A phenylalanine on one of the target's helices is the most distinctive residue of this site, where it joins leucines and an isoleucine in a hydrophobic patch with charged side chains and loops nearby. The target is a helix-turn-helix transcriptional regulator from Eubacteriales, possibly one domain of it, and the binder is a nanobody. All structures and binding effects here were computed, and none was observed experimentally.

Target: MRYYEKIREIREDRGYTQQQIADILCVGQRTYSDYESGKTRIPLESAMLLARFYNVSLDYLVGITECAYPYPKTK

Starting nanobody: QVQLQESGGGLVQAGGSLRLSCAASGNISSFAFMGWYRQAPGKEREFVAGILFDLTKYADSVKGRFTISRDNAKNTVYLQMNSLKPEDTAVYYCAALRNGPPGFYWGQGTQVTVSS

Predicted complex (target, then binder):
Amino acid sequence: MRYYEKIREIREDRGYTQQQIADILCVGQRTYSDYESGKTRIPLESAMLLARFYNVSLDYLVGITECAYPYPKTK
Amino acid sequence: QVQLQESGGGLVQAGGSLRLSCAASGNISSFAFMGWYRQAPGKEREFVAGILFDLTKYADSVKGRFTISRDNAKNTVYLQMNSLKPEDTAVYYCAALRNGPPGFYWGQGTQVTVSS
Repeated sequence: MRYYEKIREIREDRGYTQQQIADILCVGQRTYSDYESGKTRIPLESAMLLARFYNVSLDYLVGITECAYPYPKTK
Repeated sequence: QVQLQESGGGLVQAGGSLRLSCAASGNISSFAFMGWYRQAPGKEREFVAGILFDLTKYADSVKGRFTISRDNAKNTVYLQMNSLKPEDTAVYYCAALRNGPPGFYWGQGTQVTVSS
């Protein structure tokens, strides 16, 4: 599974539309759709915001791990 | 049950200002995103401004004129709208987004009308 396919899967599982996530990231819906199809590489800052928003690790967001629990945060 | 209630809409002349308020029934700090959308007659609802965690976001059409803020003590999100134009005429909706289902919560809307 490609990393952008995992990002799409998480959004769909959480019940958000592409437009809703695009608004949160302050990009056009077409731009966000291109991130999920792999036509445009998602900026690292946008991926970090998504991981924070979904409350998952960046590794989980991009499919490096199957573990959905976020890593412990610093004090 | 989360409830959102908008207020502060009305009729204003071009160049004027309005301040919209959105009061929430729950703790607004529990929402990852809160924001404002608007819908003009015959058009789709569009994003205006939002707060994602501690980051503010604005549509290009309102940058420099509108300011979003929140007051956690009053459990309220505000939209300060300055230099209003007739193109800003719409029903303005407050929205909140929780991490996880259900997704978006919407208010009932408040009418803003800007006369030329």

Numbering runs sequentially along each chain, with no antibody scheme, and both chains have a Phe53. In the starting model, the nanobody's CDR1 and CDR2 covered the target's Ile24, Leu49 and Phe53, while CDR3 ran along its Arg14 and Tyr16. Framework residues Tyr37 and Phe47 lay against the target's Asp23. Each step edited the working design, meaning the best so far.

The run began with L52F/G103S. In CDR2, Leu52 had rested on the target's Ile24 and Leu49, and in CDR3, Gly103 had grazed its Tyr16. The pair was predicted to be damaging. No reliable bound arrangement emerged, so although both edits added bulk, neither could be singled out.

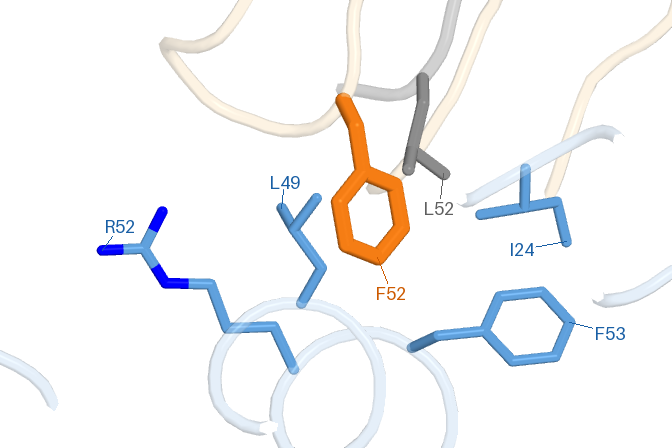
L52F near the target's Ile24, Leu49, Arg52 and Phe53, with the old side chain gray, the new one orange and target residues blue. Dashes in these pictures mark polar contacts in a single prediction; the description keeps to bonds found in a majority of the models.

Next, K57V/F104Y replaced a CDR2 lysine lying on the target's Cys26 and a CDR3 phenylalanine against its Gln20. This was a poorer predicted binder. Its placement was uncertain, leaving open whether the short, branched valine or the added hydroxyl was responsible.

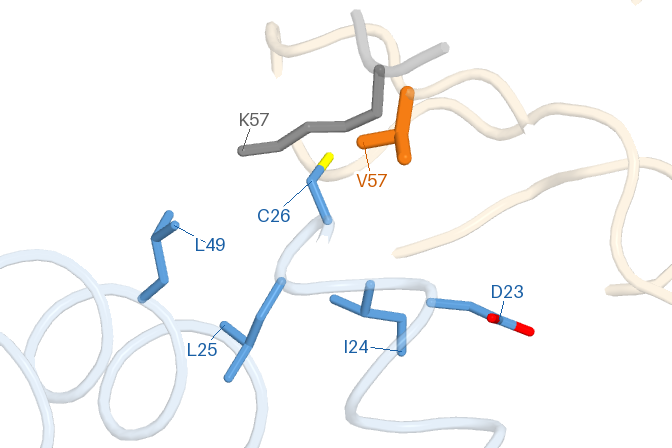
K57V near the target's Ile24, Leu25 and Cys26.

F33W/Y58E enlarged the CDR1 ring on the target's Ile24 and replaced a CDR2 tyrosine that brushed its Cys26. The edits were predicted to be tolerated, without gain, and were not kept. Trp33 still covered Ile24 and Glu58 made no lasting contact, suggesting that the tyrosine contributed little.

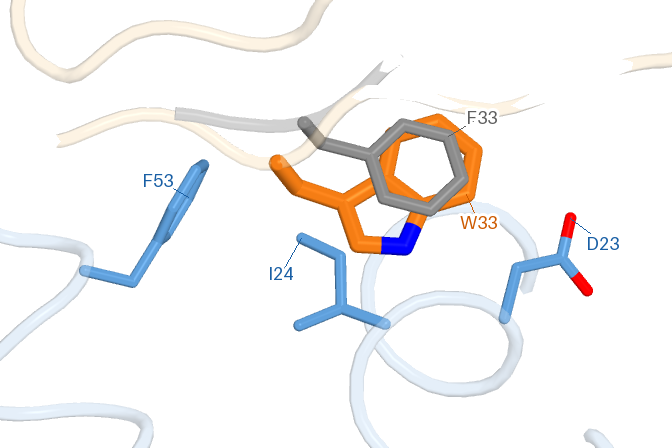
F33W beside the target's Asp23, Ile24 and Phe53.

Y58F/R98H changed that tyrosine again, along with CDR3's Arg98, whose backbone hydrogen-bonded to the target's Tyr16. Predicted binding was essentially unchanged, and the working design stood. Phe58 had no steady partner, while His98 kept the bond, as one would expect of a main-chain interaction.

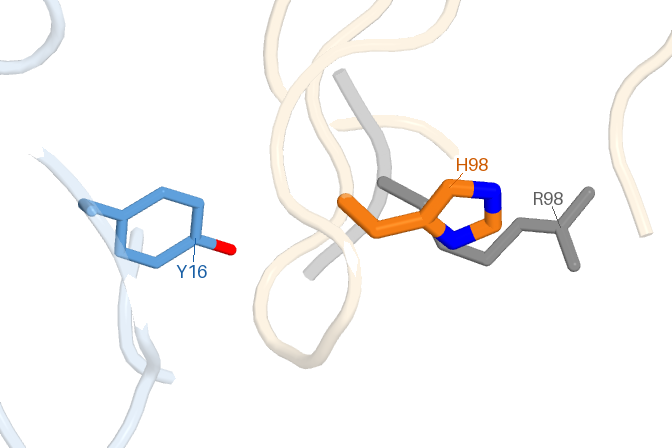
R98H beside the target's Tyr16.

A32I/M34I/K57M altered Ala32, which sat on the target's Phe53, its CDR1 neighbour Met34, which had no regular target contact, and Lys57 on the target's Cys26. The combination was predicted to be damaging. With no dependable model of the complex, the cause could not be located.

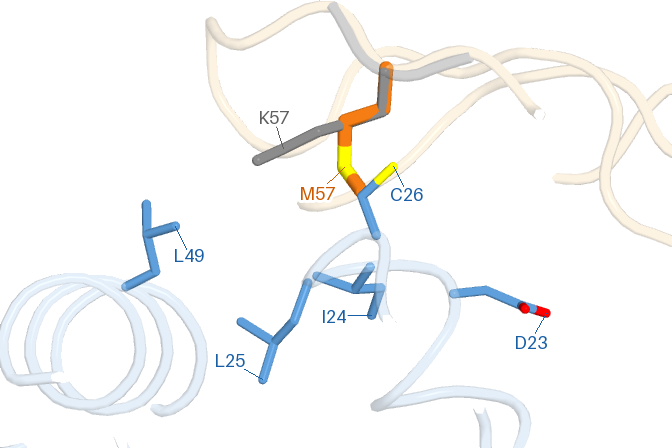
K57M near the target's Ile24, Leu25 and Cys26, with the variant laid onto the earlier design's pose.

F33W/D54E/T56P revisited the ring on the target's Ile24. In CDR2, it also lengthened Asp54, salt-bridged to the target's Arg52, and replaced Thr56, which had no steady partner. This was a better predicted binder and became the working design. Trp33 and Glu54 kept the old contacts, Pro56 added none, and CDR3 gained packing through Asn99 on the target's Phe53 and Pro102 on its Tyr16. Proline may have stiffened CDR2, but no edit was isolated.

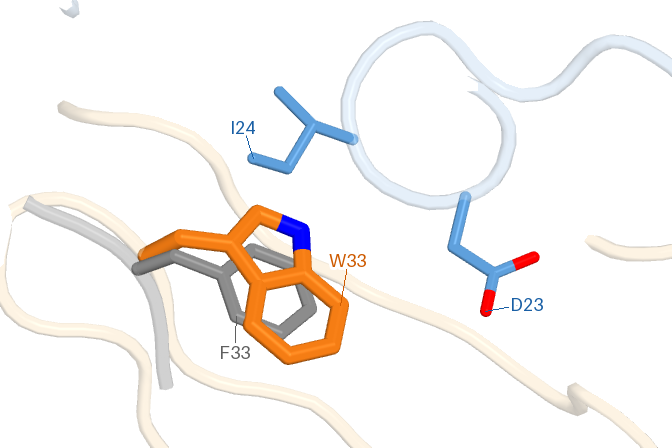
F33W beside the target's Asp23 and Ile24.

K57I/N99W then changed the lysine on the target's Cys26 and CDR3's Asn99, which lay against the target's Phe53 and hydrogen-bonded to its backbone. The predicted binder was far poorer. It could not be placed with confidence; tryptophan may have been too large there, though the isoleucine was equally suspect.

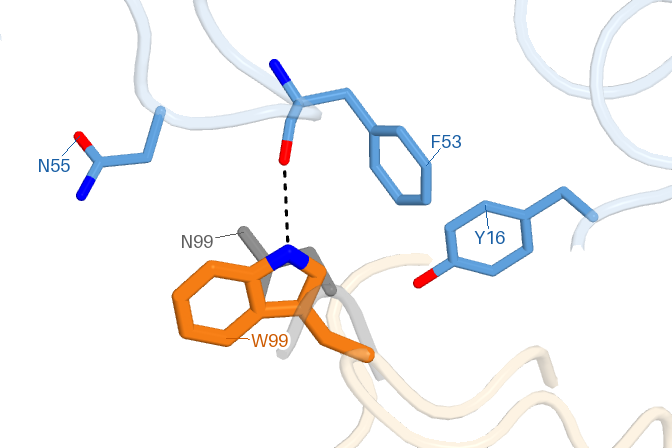
N99W near the target's Tyr16, Phe53 and Asn55.

K57M/L97G paired another replacement of the lysine on the target's Cys26 with removal of a CDR3 side chain resting on its Tyr16 and Phe53. This was predicted to be advantageous, and both edits were carried forward. Met57 reached the target's Leu25 as well as Cys26, suiting a flexible, nonpolar chain, while Gly97 only skimmed the leucine's former partners. Trp33 and Leu52 gained the target's Phe53, Asn99 traded it for a backbone bond to Arg14, and Phe47 lost a contact with Cys26. Removing the leucine may have let the hydrophobic surfaces settle together.

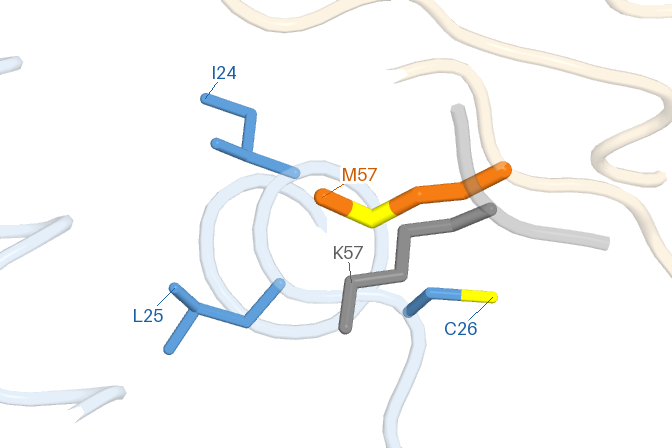
K57M beside the target's Ile24, Leu25 and Cys26.

In Y58E/P101G/G103D, the outgoing Tyr58 had brushed the target's Cys26, Pro101 had leaned on its Arg14, and Gly103 had skirted its Arg14, Gly15 and Tyr16. A poorer predicted binder resulted. Glu58 stayed marginal, Gly101 made a backbone hydrogen bond to Tyr16, and Asp103 bonded to Gln20, but Trp33 left the target's Phe53. The new polar bonds perhaps came at the expense of fit.

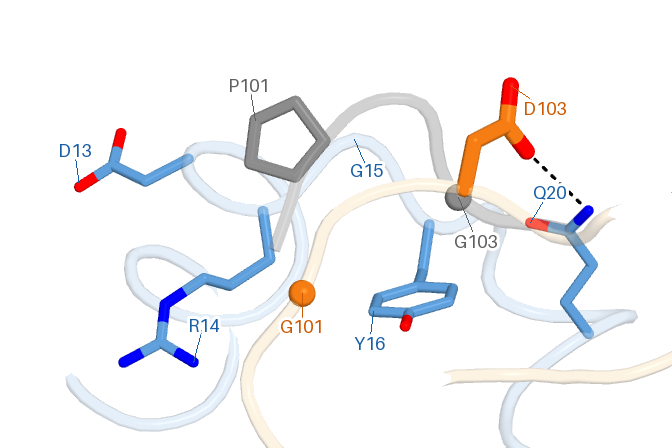
G103D and P101G near the target's Arg14, Gly15, Tyr16 and Gln20.

A32I/Y58E/G103D combined the same edits at the lightly touching Tyr58 and Gly103 with enlargement of the alanine on the target's Phe53. It was predicted to be severely damaging. No convincing complex formed. Both variants carrying Ile32 had now behaved this way, hinting at little room against that ring.

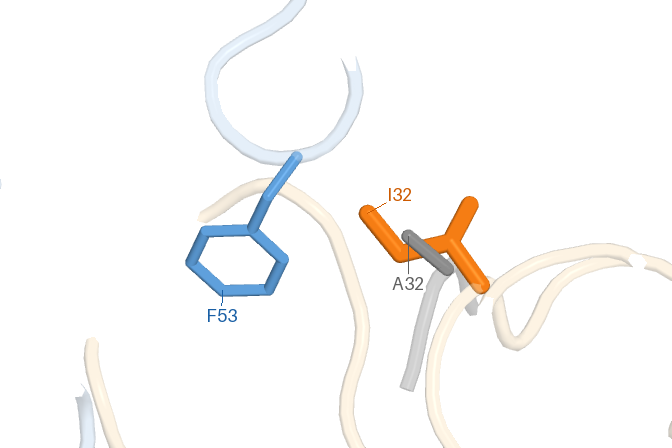
A32I beside the target's Phe53.

W33V/N99M shrank the tryptophan spanning the target's Ile24 and Phe53 and replaced Asn99, which lay on its Tyr54 and Asn55 with a backbone bond to Arg14. This was a much poorer predicted binder. Its position was unresolved, but valine could hardly be expected to cover the same surface as an indole.

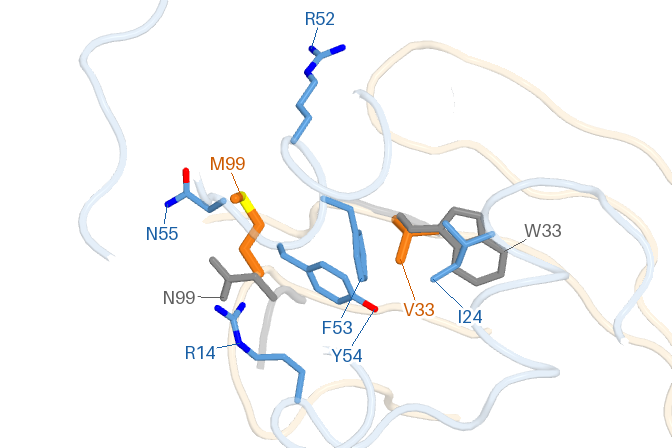
N99M and W33V near the target's Arg14, Ile24, Phe53 and Tyr54, with the variant laid onto the earlier design's pose.

G103W/F104N put a large ring where glycine had skirted the target's Arg14 to Tyr16 loop, and an amide where Phe104 had packed against its Tyr16, Gln20 and Ile24. The exchange was predicted to be highly damaging. No trustworthy arrangement was found; crowding at the loop and lost aromatic packing were both plausible causes.

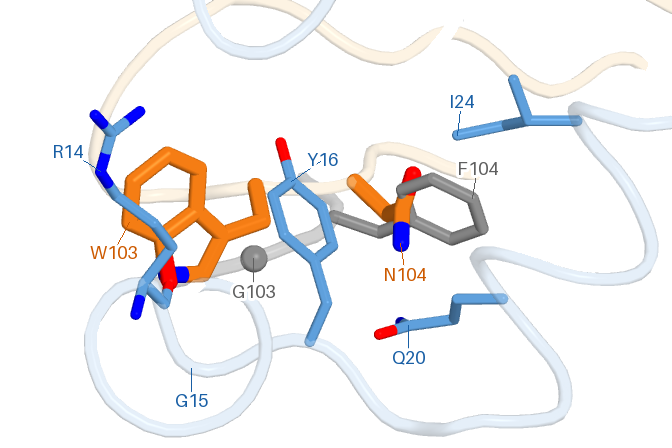
F104N and G103W near the target's Gly15, Tyr16, Gln20 and Ile24.

N99P/P101G moved a proline within CDR3, replacing the asparagine against the target's Arg14, Tyr54 and Asn55 and the proline on its Arg14. The move was predicted to be advantageous and gave the new working design. Pro99 preserved the asparagine's contacts, and Gly101 lightly touched Arg14 and Tyr16. Gly103 gained a main-chain hydrogen bond with the target's Gly15, while the two Phe53 rings parted. Redistributing rigidity probably helped the backbones meet.

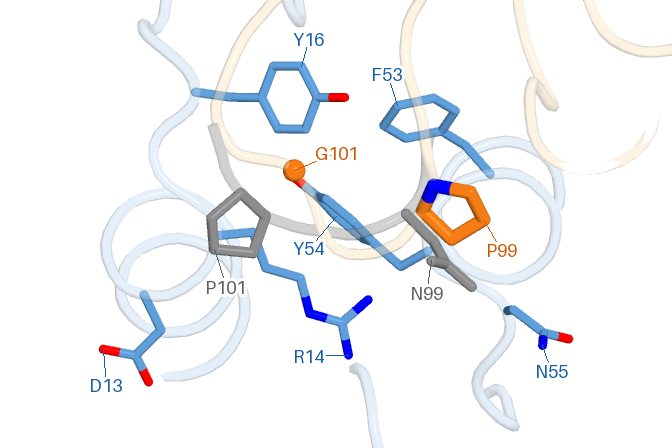
N99P and P101G near the target's Arg14, Tyr16, Tyr54 and Asn55.

M34I/G103D changed the methionine, still without a steady target contact, and the glycine now bonded to the target's Gly15. The variant was a poorer predicted binder. Ile34 found no partner, and Asp103 exchanged the main-chain bond for one to the target's Gln20. That looked an unfavorable trade, although an internal effect of Ile34 could not be excluded.

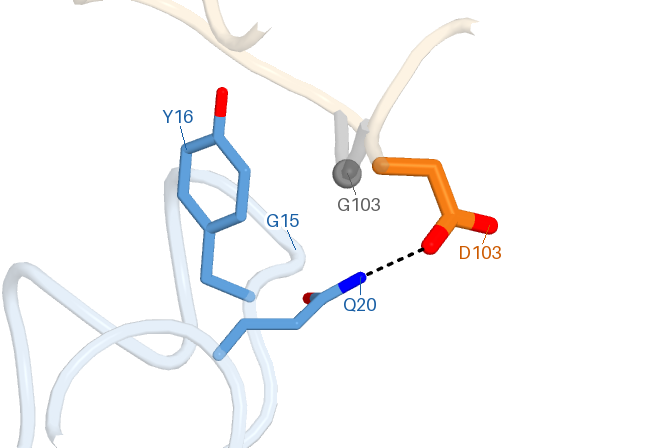
G103D beside the target's Gly15, Tyr16 and Gln20.

L52F/F53D edited two CDR2 residues, the leucine on the target's Leu49 and Phe53 and the phenylalanine against its Arg52. Together they were predicted to be damaging. Yet Phe52 added the target's Ile24 to its contacts, and Asp53 formed a salt bridge with Arg52. The contacts alone did not explain the loss; an exposed ion pair may be worth less than a ring stacked on arginine.

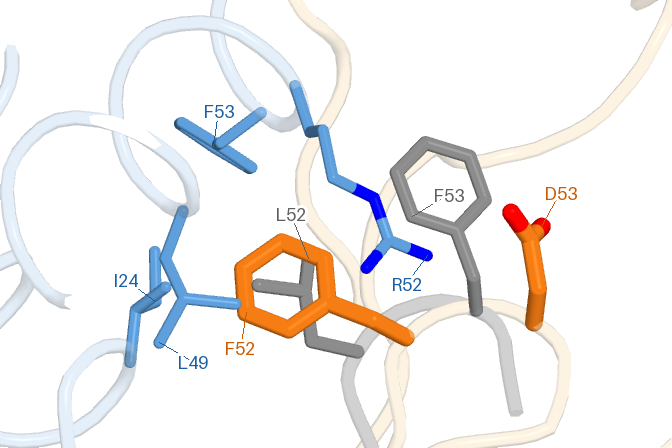
L52F and F53D near the target's Ile24, Leu49, Arg52 and Phe53.

L52V/G103W shortened the leucine on the target's Leu49 and Phe53 and replaced the glycine bonded to its Gly15. The outcome was a far poorer predicted binder. Val52 kept both partners, but Trp103 lost the bond and merely grazed Tyr16 and Gln20. New contacts from Phe47, Leu55 and Pro102, to the target's Cys26, Arg52 and Gly15 respectively, did not compensate. The tryptophan seemed the likelier cause.

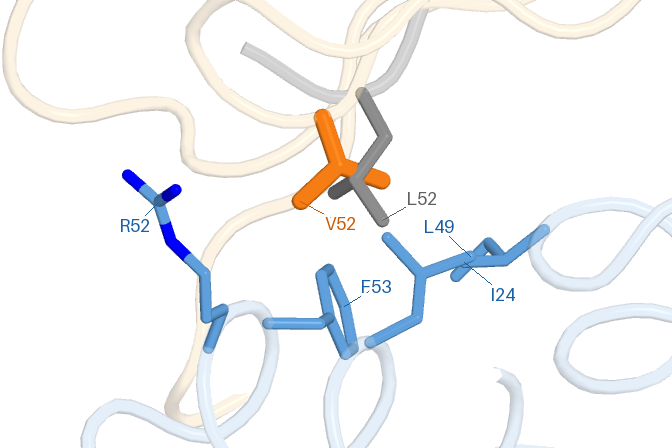
L52V near the target's Ile24, Leu49 and Phe53.

P102R/F104P replaced a proline that brushed the target's Arg14 and Gly15, and the ring on its Tyr16, Gln20 and Ile24. This was predicted to be strongly damaging. Arg102 lay on Arg14 and bonded to the target's Asp13 backbone, while Pro104 no longer reached Ile24. Gly100 and Gly103 found new backbone bonds, but Arg98 and Pro99 lost theirs and Leu52 left the target's Phe53. CDR3 had apparently shifted into a less suitable register.

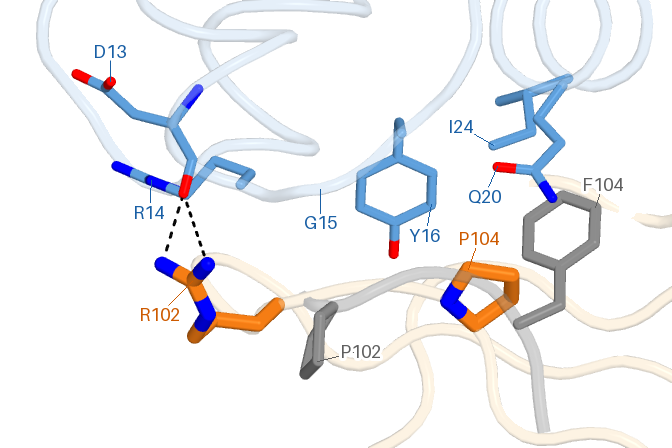
F104P and P102R near the target's Asp13, Arg14, Tyr16, Gln20 and Ile24.

W33F/G97V/F104L reduced the rings at 33 and 104, both touching the target's Ile24, and filled the gap where Gly97 skimmed its Tyr16 and Phe53. It too was a much poorer predicted binder. Val97 packed on both, but Phe33 kept only Ile24 and Leu104 only Gln20. Again Gly100 gained backbone bonds as Arg98 and Pro99 lost theirs, and Leu52 left the target's Phe53, although the nanobody's Phe53 regained it. Bulk at 97 with smaller neighbours may have unseated the loop.

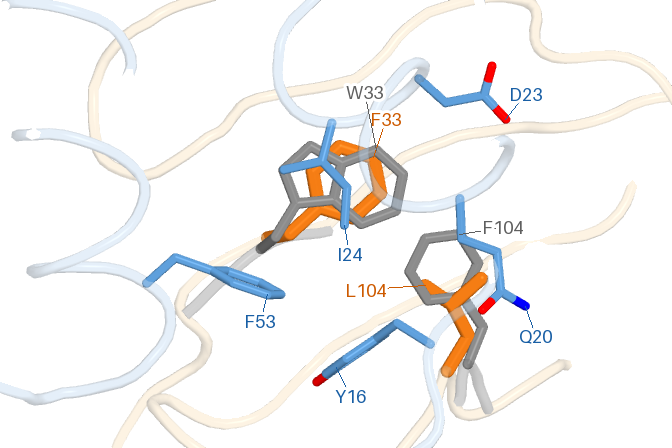
F104L and W33F near the target's Tyr16, Gln20, Ile24 and Phe53.

The best design overall was therefore the one reached with N99P/P101G. It carried F33W/D54E/T56P/K57M/L97G/N99P/P101G and was a far better predicted binder than the start, with a confidently modelled interface.

Final nanobody: QVQLQESGGGLVQAGGSLRLSCAASGNISSFAWMGWYRQAPGKEREFVAGILFELPMYADSVKGRFTISRDNAKNTVYLQMNSLKPEDTAVYYCAAGRPGGPGFYWGQGTQVTVSS

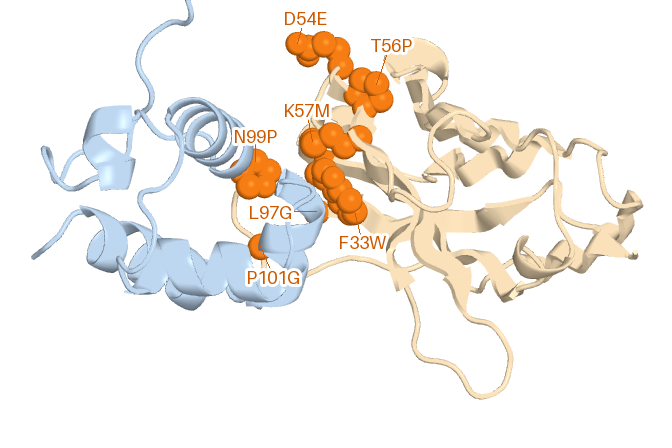
The whole final complex, with the target pale blue, the binder pale orange and side chains that differ from the start as orange spheres.

The predictions favored close hydrophobic cover of the target's Ile24, Leu49 and Phe53, supplied by a small Ala32, a broad Trp33 and Leu52, with Phe104 bridging Tyr16, Gln20 and Ile24. Around this patch, they favored a nanobody ring at 53 against the target's Arg52 and a flexible Met57 on its Cys26. The unedited Tyr37 and Phe47 held the target's Asp23, the tyrosine through a hydrogen bond.

Along the target's Arg14, Gly15 and Tyr16, the predictions favored backbone hydrogen bonds from nanobody positions 99, 103 and 98, with proline at 99 and glycines at 97, 101 and 103. Positions 58 and 98 tolerated the side chains tried in otherwise neutral variants. Since edits always came in groups, the cautions are inferences: avoid any side chain at 103, extra bulk at 32, large residues at 99, loss of the ring at 33 or 104, and new polar contacts bought at the cost of packing or backbone fit.